# Tuning a minibinder against an F5/8 type C domain-containing protein

The target is an F5/8 type C domain-containing protein from the Terrabacteria group, possibly a single domain of it.

Target sequence: MRESQTAVLERGAILHDQLATEPFEVAWADQARWFVQFLTPDDAEVTITVQVSPDGLTWVDHEITPRVVVADGMTTVPVSDLGHWIRLVLRRTGGSNPPLTRIYLTLKE

Starting minibinder, 69 residues: NELLKFHIRRALRRLKQAVSVRLRRQIERIHAENIARGNGNAEEIYDRLRDFLLAVRGFFDRLIEIVAQ

Structure prediction before any mutation:
């Protein structure tokens, strides 16, 4: 029997300038996929960067090219080669009304 | 039985995650306070706390491994 999990890392956070999700331990998982949902749309561009860590304290960017999206709707980022700890960093540029943001992490063993 | 093992491993992984988050927050709080006070040992203390966090995680990993057998 294989474990799976949907974790809600941000239920509803206003993305002012930048946010980083809490570190999530993923050493048990084979597959990971982030979902970022902008509950209130904005014209802003949001840069989505996946980071990895050996200990959840010191971080480096994953090899995945950061994804740039408009702060509207839902977007997804698959992650291979997870390591032990992952997080997502969102950085907003432009826009008028900082979006209310929800972030999910889905994991499969 | 295999179903019981599955649920125990899942519970241990979730507990590991919860404990790790709480310890990390406390470690970062202590480090920030030490930096603000100008404590000359701030980085040494941070390294010791990191080693403790890693030891706690190692304990969970050993339990999970035992249950997987």
């Amino acid at each position: 029997m294989r474990e799976s999990q949907t974790a809600v890392l941000e239920r509803g956070a206003i993305l002012h300038d930048q946010l980083a999700t809490e570190p999530f331990e993923v050493a048990w998982a084979d597959q990971a996929r982030w979902f970022v949902q902008f509950l209130t749309p904005d014209d802003a561009e949001v840069t989505i960067t996946v980071q990895v860590s050996p200990d959840g304290l010191t971080w480096v960017d994953h090899e995945i090219t950061p994804r740039v999206v408009v702060a509207d709707g839902m977007t997804t980022v698959p992650v291979s080669d997870l390591g032990h700890w992952i997080r997502l960093v969102l950085r907003r540029t432009g826009g008028s009304n900082p979006p209310l943001t929800r972030i999910y992490l889905t994991l499969k063993e | 039985n295999e179903l019981l093992k599955f649920h125990i491993r899942r519970a241990l992984r979730r507990l590991k995650q919860a404990v790790s988050v709480r310890l990390r927050r406390q470690i970062e709080r202590i480090h920030a306070e030490n930096i603000a006070r100008g404590n000359g040992n701030a980085e040494e203390i941070y390294d010791r706390l990191r080693d403790f966090l890693l030891a706690v995680r190692g304990f969970f990993d050993r339990l999970i491994e035992i249950v997987a057998q």

The site consists mostly of target loops. It offers acidic side chains (E3, E22, E25, D55 and E109) alongside nonpolar ones (M1, P23, F24, W28, L57 and W85). The binder's first helix makes most of the contacts, while its second lies against target D55, L57 and W85.

All structures and effects on binding here are computed, not measured. Each variant is built on the best design so far, called the parent sequence, and compared with it.

## 1. G58D

Problem: Binder G58, in the second helix, has no lasting contact with the target. What does aspartate do here?

Solution: The variant ranks higher, and G58D is carried forward. D58 makes no lasting contact either. Elsewhere, binder R14 gains a salt bridge to target E3 and a hydrogen bond to Q5, binder K16 gains a hydrogen bond to target H84, and binder R57 eases away from target W85. Replacing flexible glycine may steady the helix, an indirect effect.

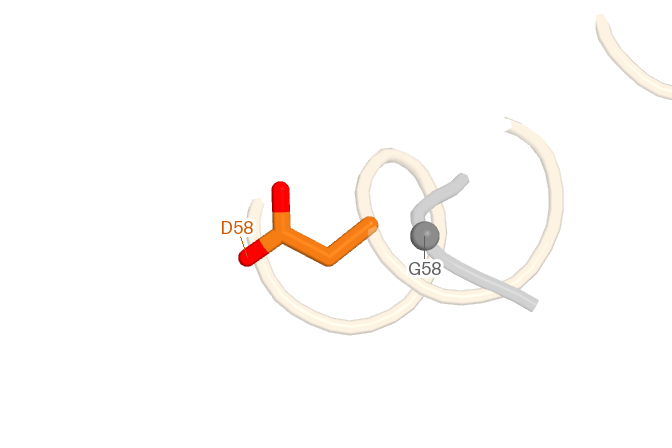
G58D, with no target residue near enough to draw; close-ups show the old side chain in gray, the new one in orange and target residues in blue. Throughout, dashed lines are the polar contacts of just the one model drawn; a bond that most other predictions lack is treated as absent in the text.

## 2. R14F

Problem: In the first helix, R14 pairs with target E3 and both touches and hydrogen-bonds to Q5. How does phenylalanine compare?

Solution: R14F is predicted to weaken binding, so arginine stays. F14 finds no steady partner, probably because its ring cannot supply the charge or hydrogen bonds this polar patch accepts.

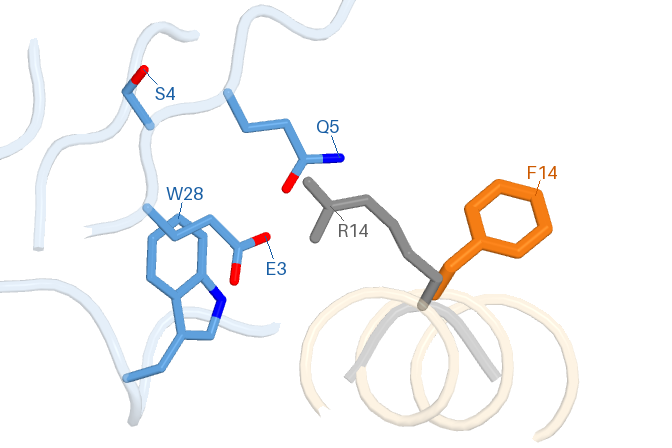
R14F beside target E3, Q5 and W28.

## 3. K16L

Problem: K16, on the same helix, lies against target E25, forms a salt bridge with it and hydrogen-bonds to H84. What happens with leucine?

Solution: The modelled interface deteriorates, and the mutation is dropped. L16 still touches E25 but makes neither polar interaction, and binder R57 loses a hydrogen bond to the backbone of target P54. Lysine's charged tip appears to matter.

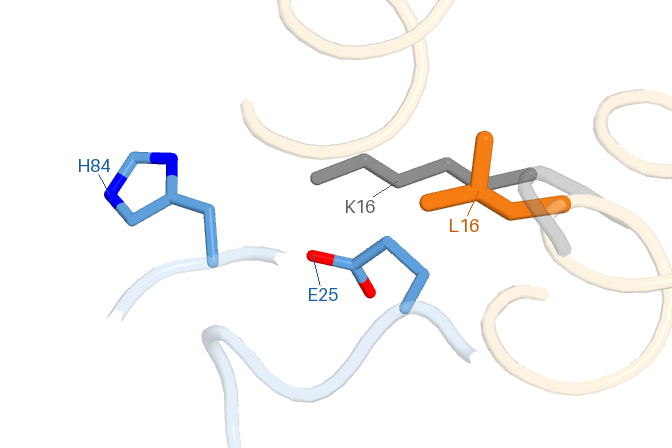
K16L with target E25 and H84.

## 4. R24I

Problem: Further along the first helix, R24 forms a salt bridge with target E22 and rests on P23, G56 and L57. What follows from a switch to isoleucine?

Solution: R24I outperforms the parent sequence in silico and is kept. I24 gives up the salt bridge, retains the other contacts and adds target W85. A few contacts disappear elsewhere, including the bond from binder K16 to target H84. A branched hydrophobic side chain seems to suit this largely nonpolar patch.

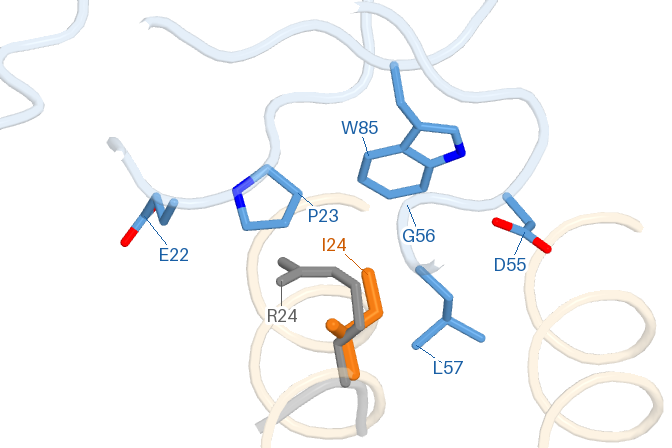
R24I among target E22, P23, G56, L57 and W85.

## 5. R13W

Problem: First-helix R13 forms salt bridges with target E3 and E109 while leaning on W28. How does tryptophan fare?

Solution: It ranks far lower and is discarded. W13 touches target Q5, F24 and W28 and hydrogen-bonds to E25, but both salt bridges vanish, and binder L3, R10 and R14 lose packing. The new contacts apparently cannot make up for the lost charge pairing and disturbed neighbours.

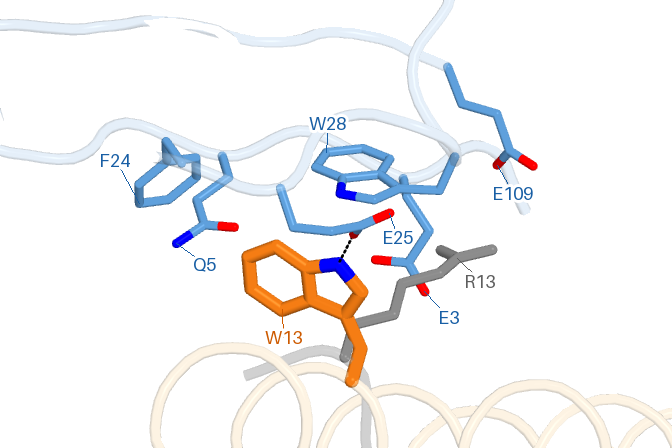
R13W with target E3, F24, E25, W28 and E109.

## 6. V21N

Problem: V21, in the first helix, sits against target E22. What does a polar asparagine change?

Solution: V21N is expected to hurt, so valine remains. N21 hydrogen-bonds to the backbone of target P23, while binder Q17 loses its own bond there and gains packing on target E25. The two amides may compete for one backbone partner.

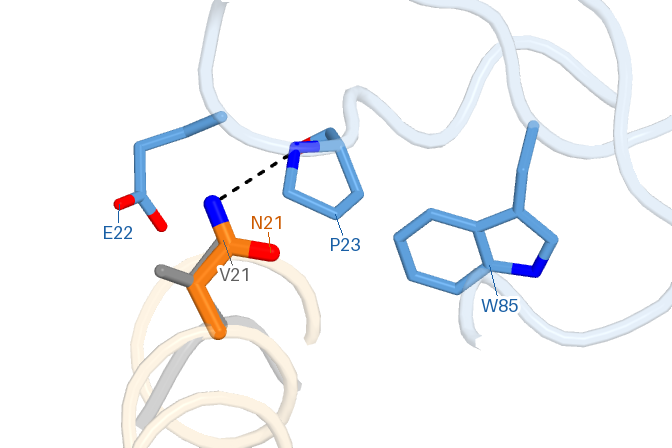
V21N near target E22, P23 and W85.

## 7. R10H and Q17I

Problem: On the first helix, R10 touches target E3, while Q17 hydrogen-bonds to the backbone of target P23 and E25 and rests on F24. What if they become histidine and isoleucine?

Solution: Predicted binding weakens sharply, and neither mutation is kept. H10 touches target Q5 instead, and I17 contacts F24 and E25 without hydrogen bonds. Among other shifts, binder R9 gains a salt bridge to target E3 and binder R13 loses its bridge to target E109. This variant alone cannot separate the two mutations.

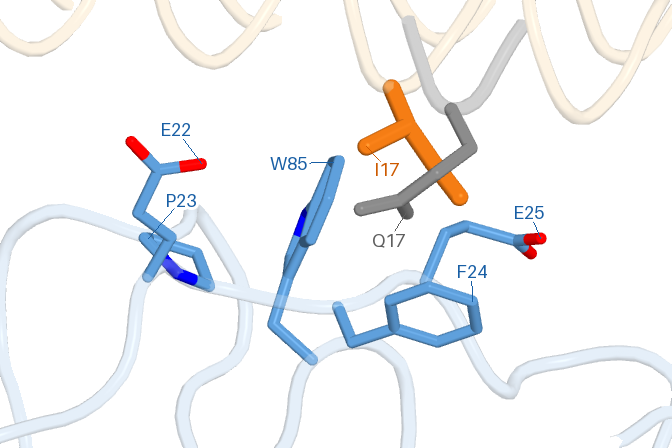
Q17I, made together with R10H, beside target P23, F24 and E25.

## 8. Q17I

Problem: What happens when binder Q17, with its bonds to the target backbone, becomes isoleucine and R10 is left alone?

Solution: This variant also ranks far lower and is dropped. I17 again touches target F24 and E25, and the bridge from binder R13 to target E109 again disappears. Q17I is thus enough for a large predicted loss, probably because it covers backbone polar groups without bonding to them.

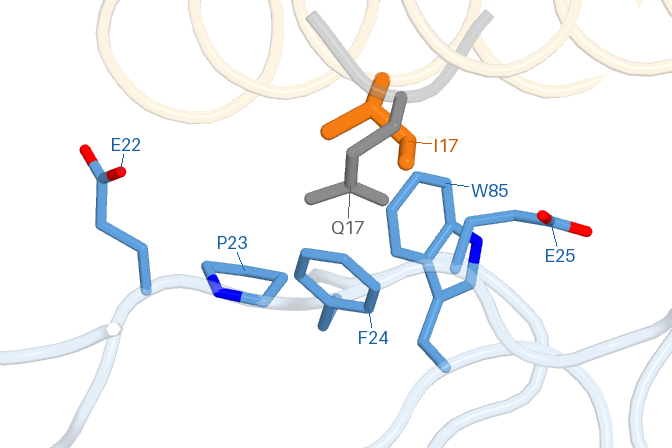
Q17I alone, beside target P23, F24 and E25.

## 9. F6K and R13N

Problem: Early in the first helix, F6 lies across target M1, R2 and E3, and R13 engages target E3, E109 and W28. How do lysine and asparagine compare?

Solution: The pair underperforms badly in silico, leaving the parent sequence unchanged. K6 touches only E3, while N13 merely grazes W28 and forms no salt bridges. Losing arginine plausibly contributes, as with R13W, but each mutation's share is unknown.

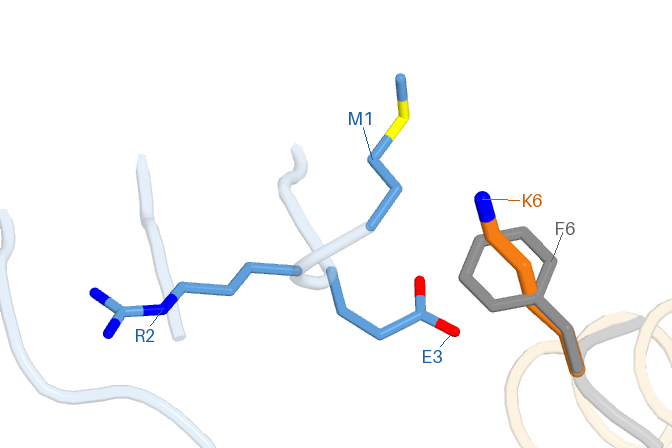
F6K with target M1, R2 and E3.

## 10. R25N

Problem: R25, in the first helix, forms a salt bridge with target E22. What is the effect of asparagine?

Solution: Predicted binding is about the same, and R25 is retained. N25 has no steady contact, while binder Y46 picks up target L57. The bridge may be worth little, as is common for charge pairs exposed to water.

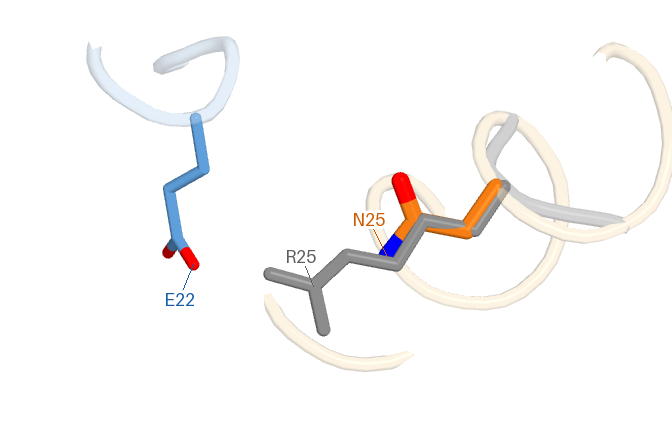
R25N beside target E22.

## 11. I24S

Problem: Binder I24 nestles among target P23, G56, L57 and W85. What does a small, polar serine do?

Solution: I24S ranks lower, so isoleucine stays. S24 only brushes P23, G56 and L57 and no longer reaches W85, suggesting that this patch needs nonpolar bulk.

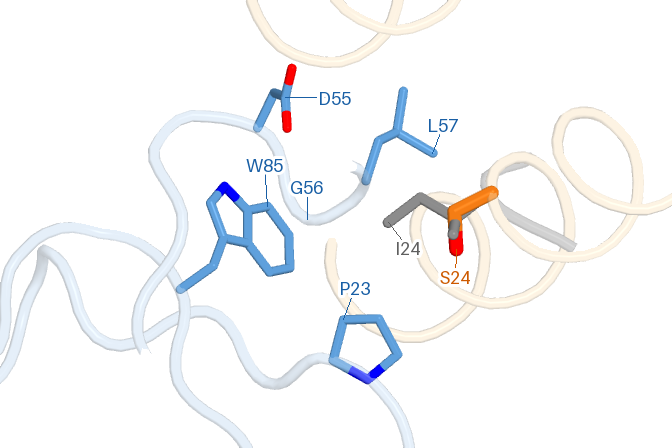
I24S among target P23, G56, L57 and W85.

## 12. Q17I and E28A

Problem: Binder Q17 bonds to the target backbone, and E28, later in the same helix, skims target L57. How do isoleucine and alanine fare together?

Solution: The modelled interface deteriorates greatly, and both are rejected. I17 again lacks the backbone bonds, A28 has no lasting contact, and binder D61 comes close to the like-charged target E25. Q17I could account for the loss, leaving the effect of E28A unclear.

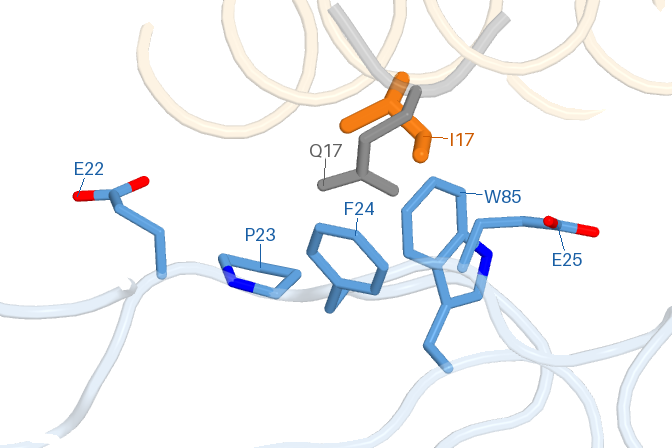
Q17I, made together with E28A, beside target P23, F24 and E25.

## 13. I27V and R57Y

Problem: First-helix I27 touches target L57, and second-helix R57 makes only glancing contact with target W85. What do valine and tyrosine bring?

Solution: The pair is predicted to strengthen binding greatly, and both enter the parent sequence. V27 still touches L57, while Y57 lies against target D55 and W85 and hydrogen-bonds to the D55 backbone. Binder K16, Y46 and R50 regain contacts with target H84, L57 and D55 respectively, though binder I24 loses L57. Tyrosine's ring and hydroxyl offer a plausible explanation, but neither mutation is tested alone.

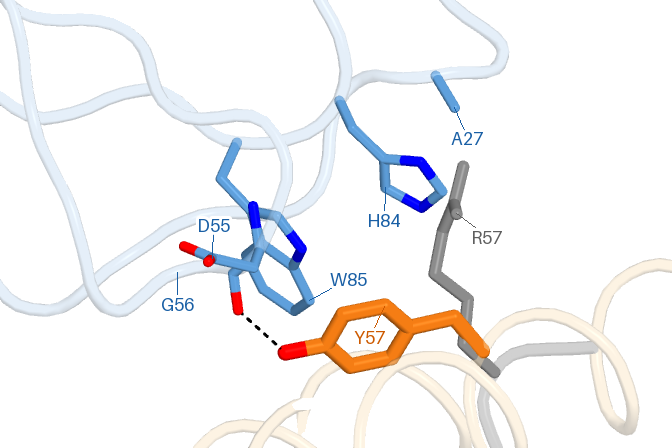
R57Y with target D55, G56, H84 and W85.

## 14. F6H and Y57M

Problem: Binder F6 now touches target M1 and E3, and binder Y57 spans target D55 and W85. What happens with histidine and methionine?

Solution: Together they are expected to hurt, and neither is kept. H6 retains both contacts and adds a hydrogen bond to E3. M57 touches target H84 and W85 but loses D55, as does binder R50. The lost hold on D55 is a likely cause, although F6H may contribute.

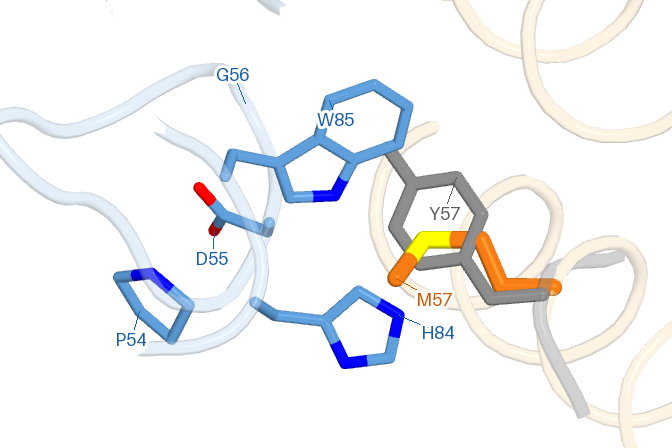
Y57M with target D55, H84 and W85.

## 15. R13K and I24F

Problem: Binder R13 pairs with target E3 and E109 beside W28, and binder I24 touches target P23, G56 and W85. How do lysine and phenylalanine compare?

Solution: The variant underperforms in silico and is set aside. K13 keeps E3 and W28 but misses E109, while F24 touches the same residues as isoleucine. Binder R10 and R14 gain polar contacts. Lysine may be unable to span both acids as arginine does, or the larger ring may fit less well.

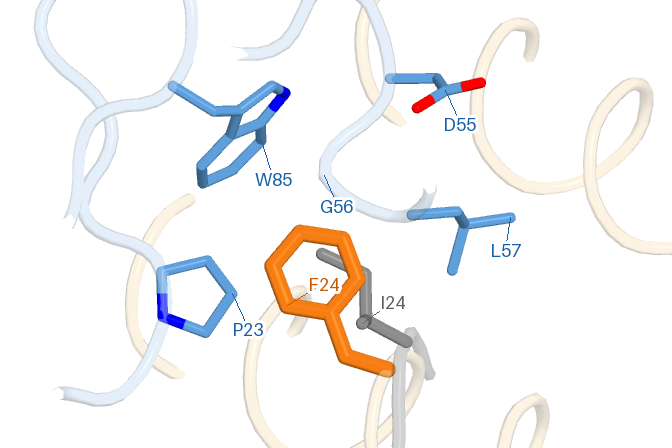
I24F among target P23, G56, L57 and W85.

## 16. K16E and Q17K

Problem: Binder K16 engages target E25 and H84, next to Q17 and its backbone bonds. What if they become glutamate and lysine?

Solution: The result ranks far lower, and the parent sequence stands. E16 puts a negative charge beside target E25 and loses the H84 bond. K17 forms a salt bridge with target E22 but lacks the backbone bonds. Repulsion and lost hydrogen bonds probably both contribute.

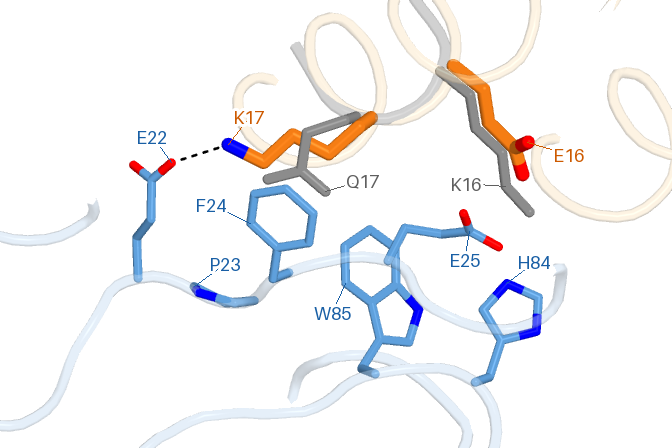
K16E and Q17K with target E22, P23, E25 and H84.

## 17. Y46V

Problem: Y46, in the second helix, rests on target L57. What does valine change?

Solution: The ranking is essentially unchanged, and Y46 stays. V46 has no steady contact and binder E28 also leaves L57, while binder R14 gains a hydrogen bond to target Q5. The tyrosine contact appears dispensable.

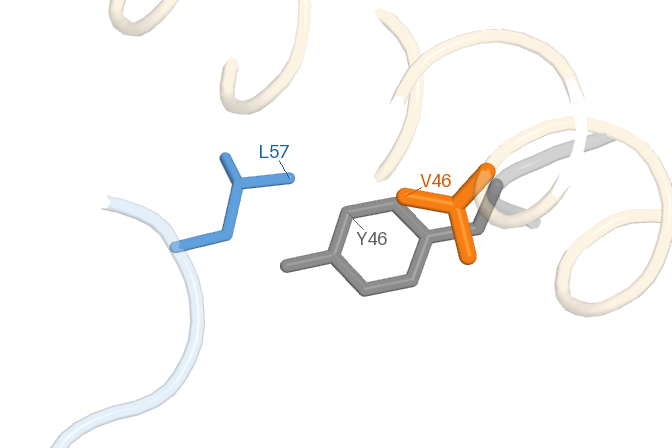
Y46V beside target L57.

## What this target wants

The best design is variant 13, which carries G58D, R24I, I27V and R57Y. It ranks far higher than the start, and its interface is predicted with confidence.

Final sequence: NELLKFHIRRALRRLKQAVSVRLIRQVERIHAENIARGNGNAEEIYDRLRDFLLAVYDFFDRLIEIVAQ

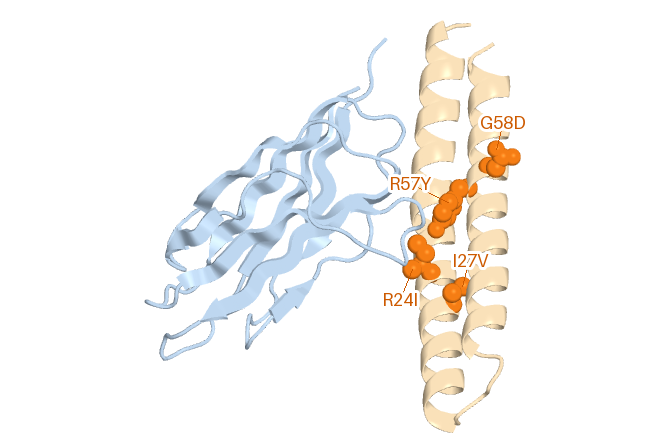
The final complex, with the target in pale blue, the binder in pale orange and side chains that differ from the start as orange spheres.

The predictions favor precise polar contacts along the binder's first helix. That means arginine at 13 to span target E3 and E109, glutamine at 17 for the backbone of P23 and E25, lysine at 16 for E25 and H84, and arginine at 14 beside Q5.

Around target W85, they favor a medium-sized hydrophobic residue at binder position 24, such as isoleucine, and tyrosine at 57, tested alongside valine at 27, to reach the backbone of target D55. Aspartate is preferred to glycine at binder position 58, while 25 and 46 appear tolerant.

They disfavor giving up the backbone bonds of binder Q17, placing a competing amide at 21, shrinking 24 to serine, or replacing the basic residues at 13, 14 and 16 with hydrophobic ones. An acid at 16, facing target E25, also looks best avoided.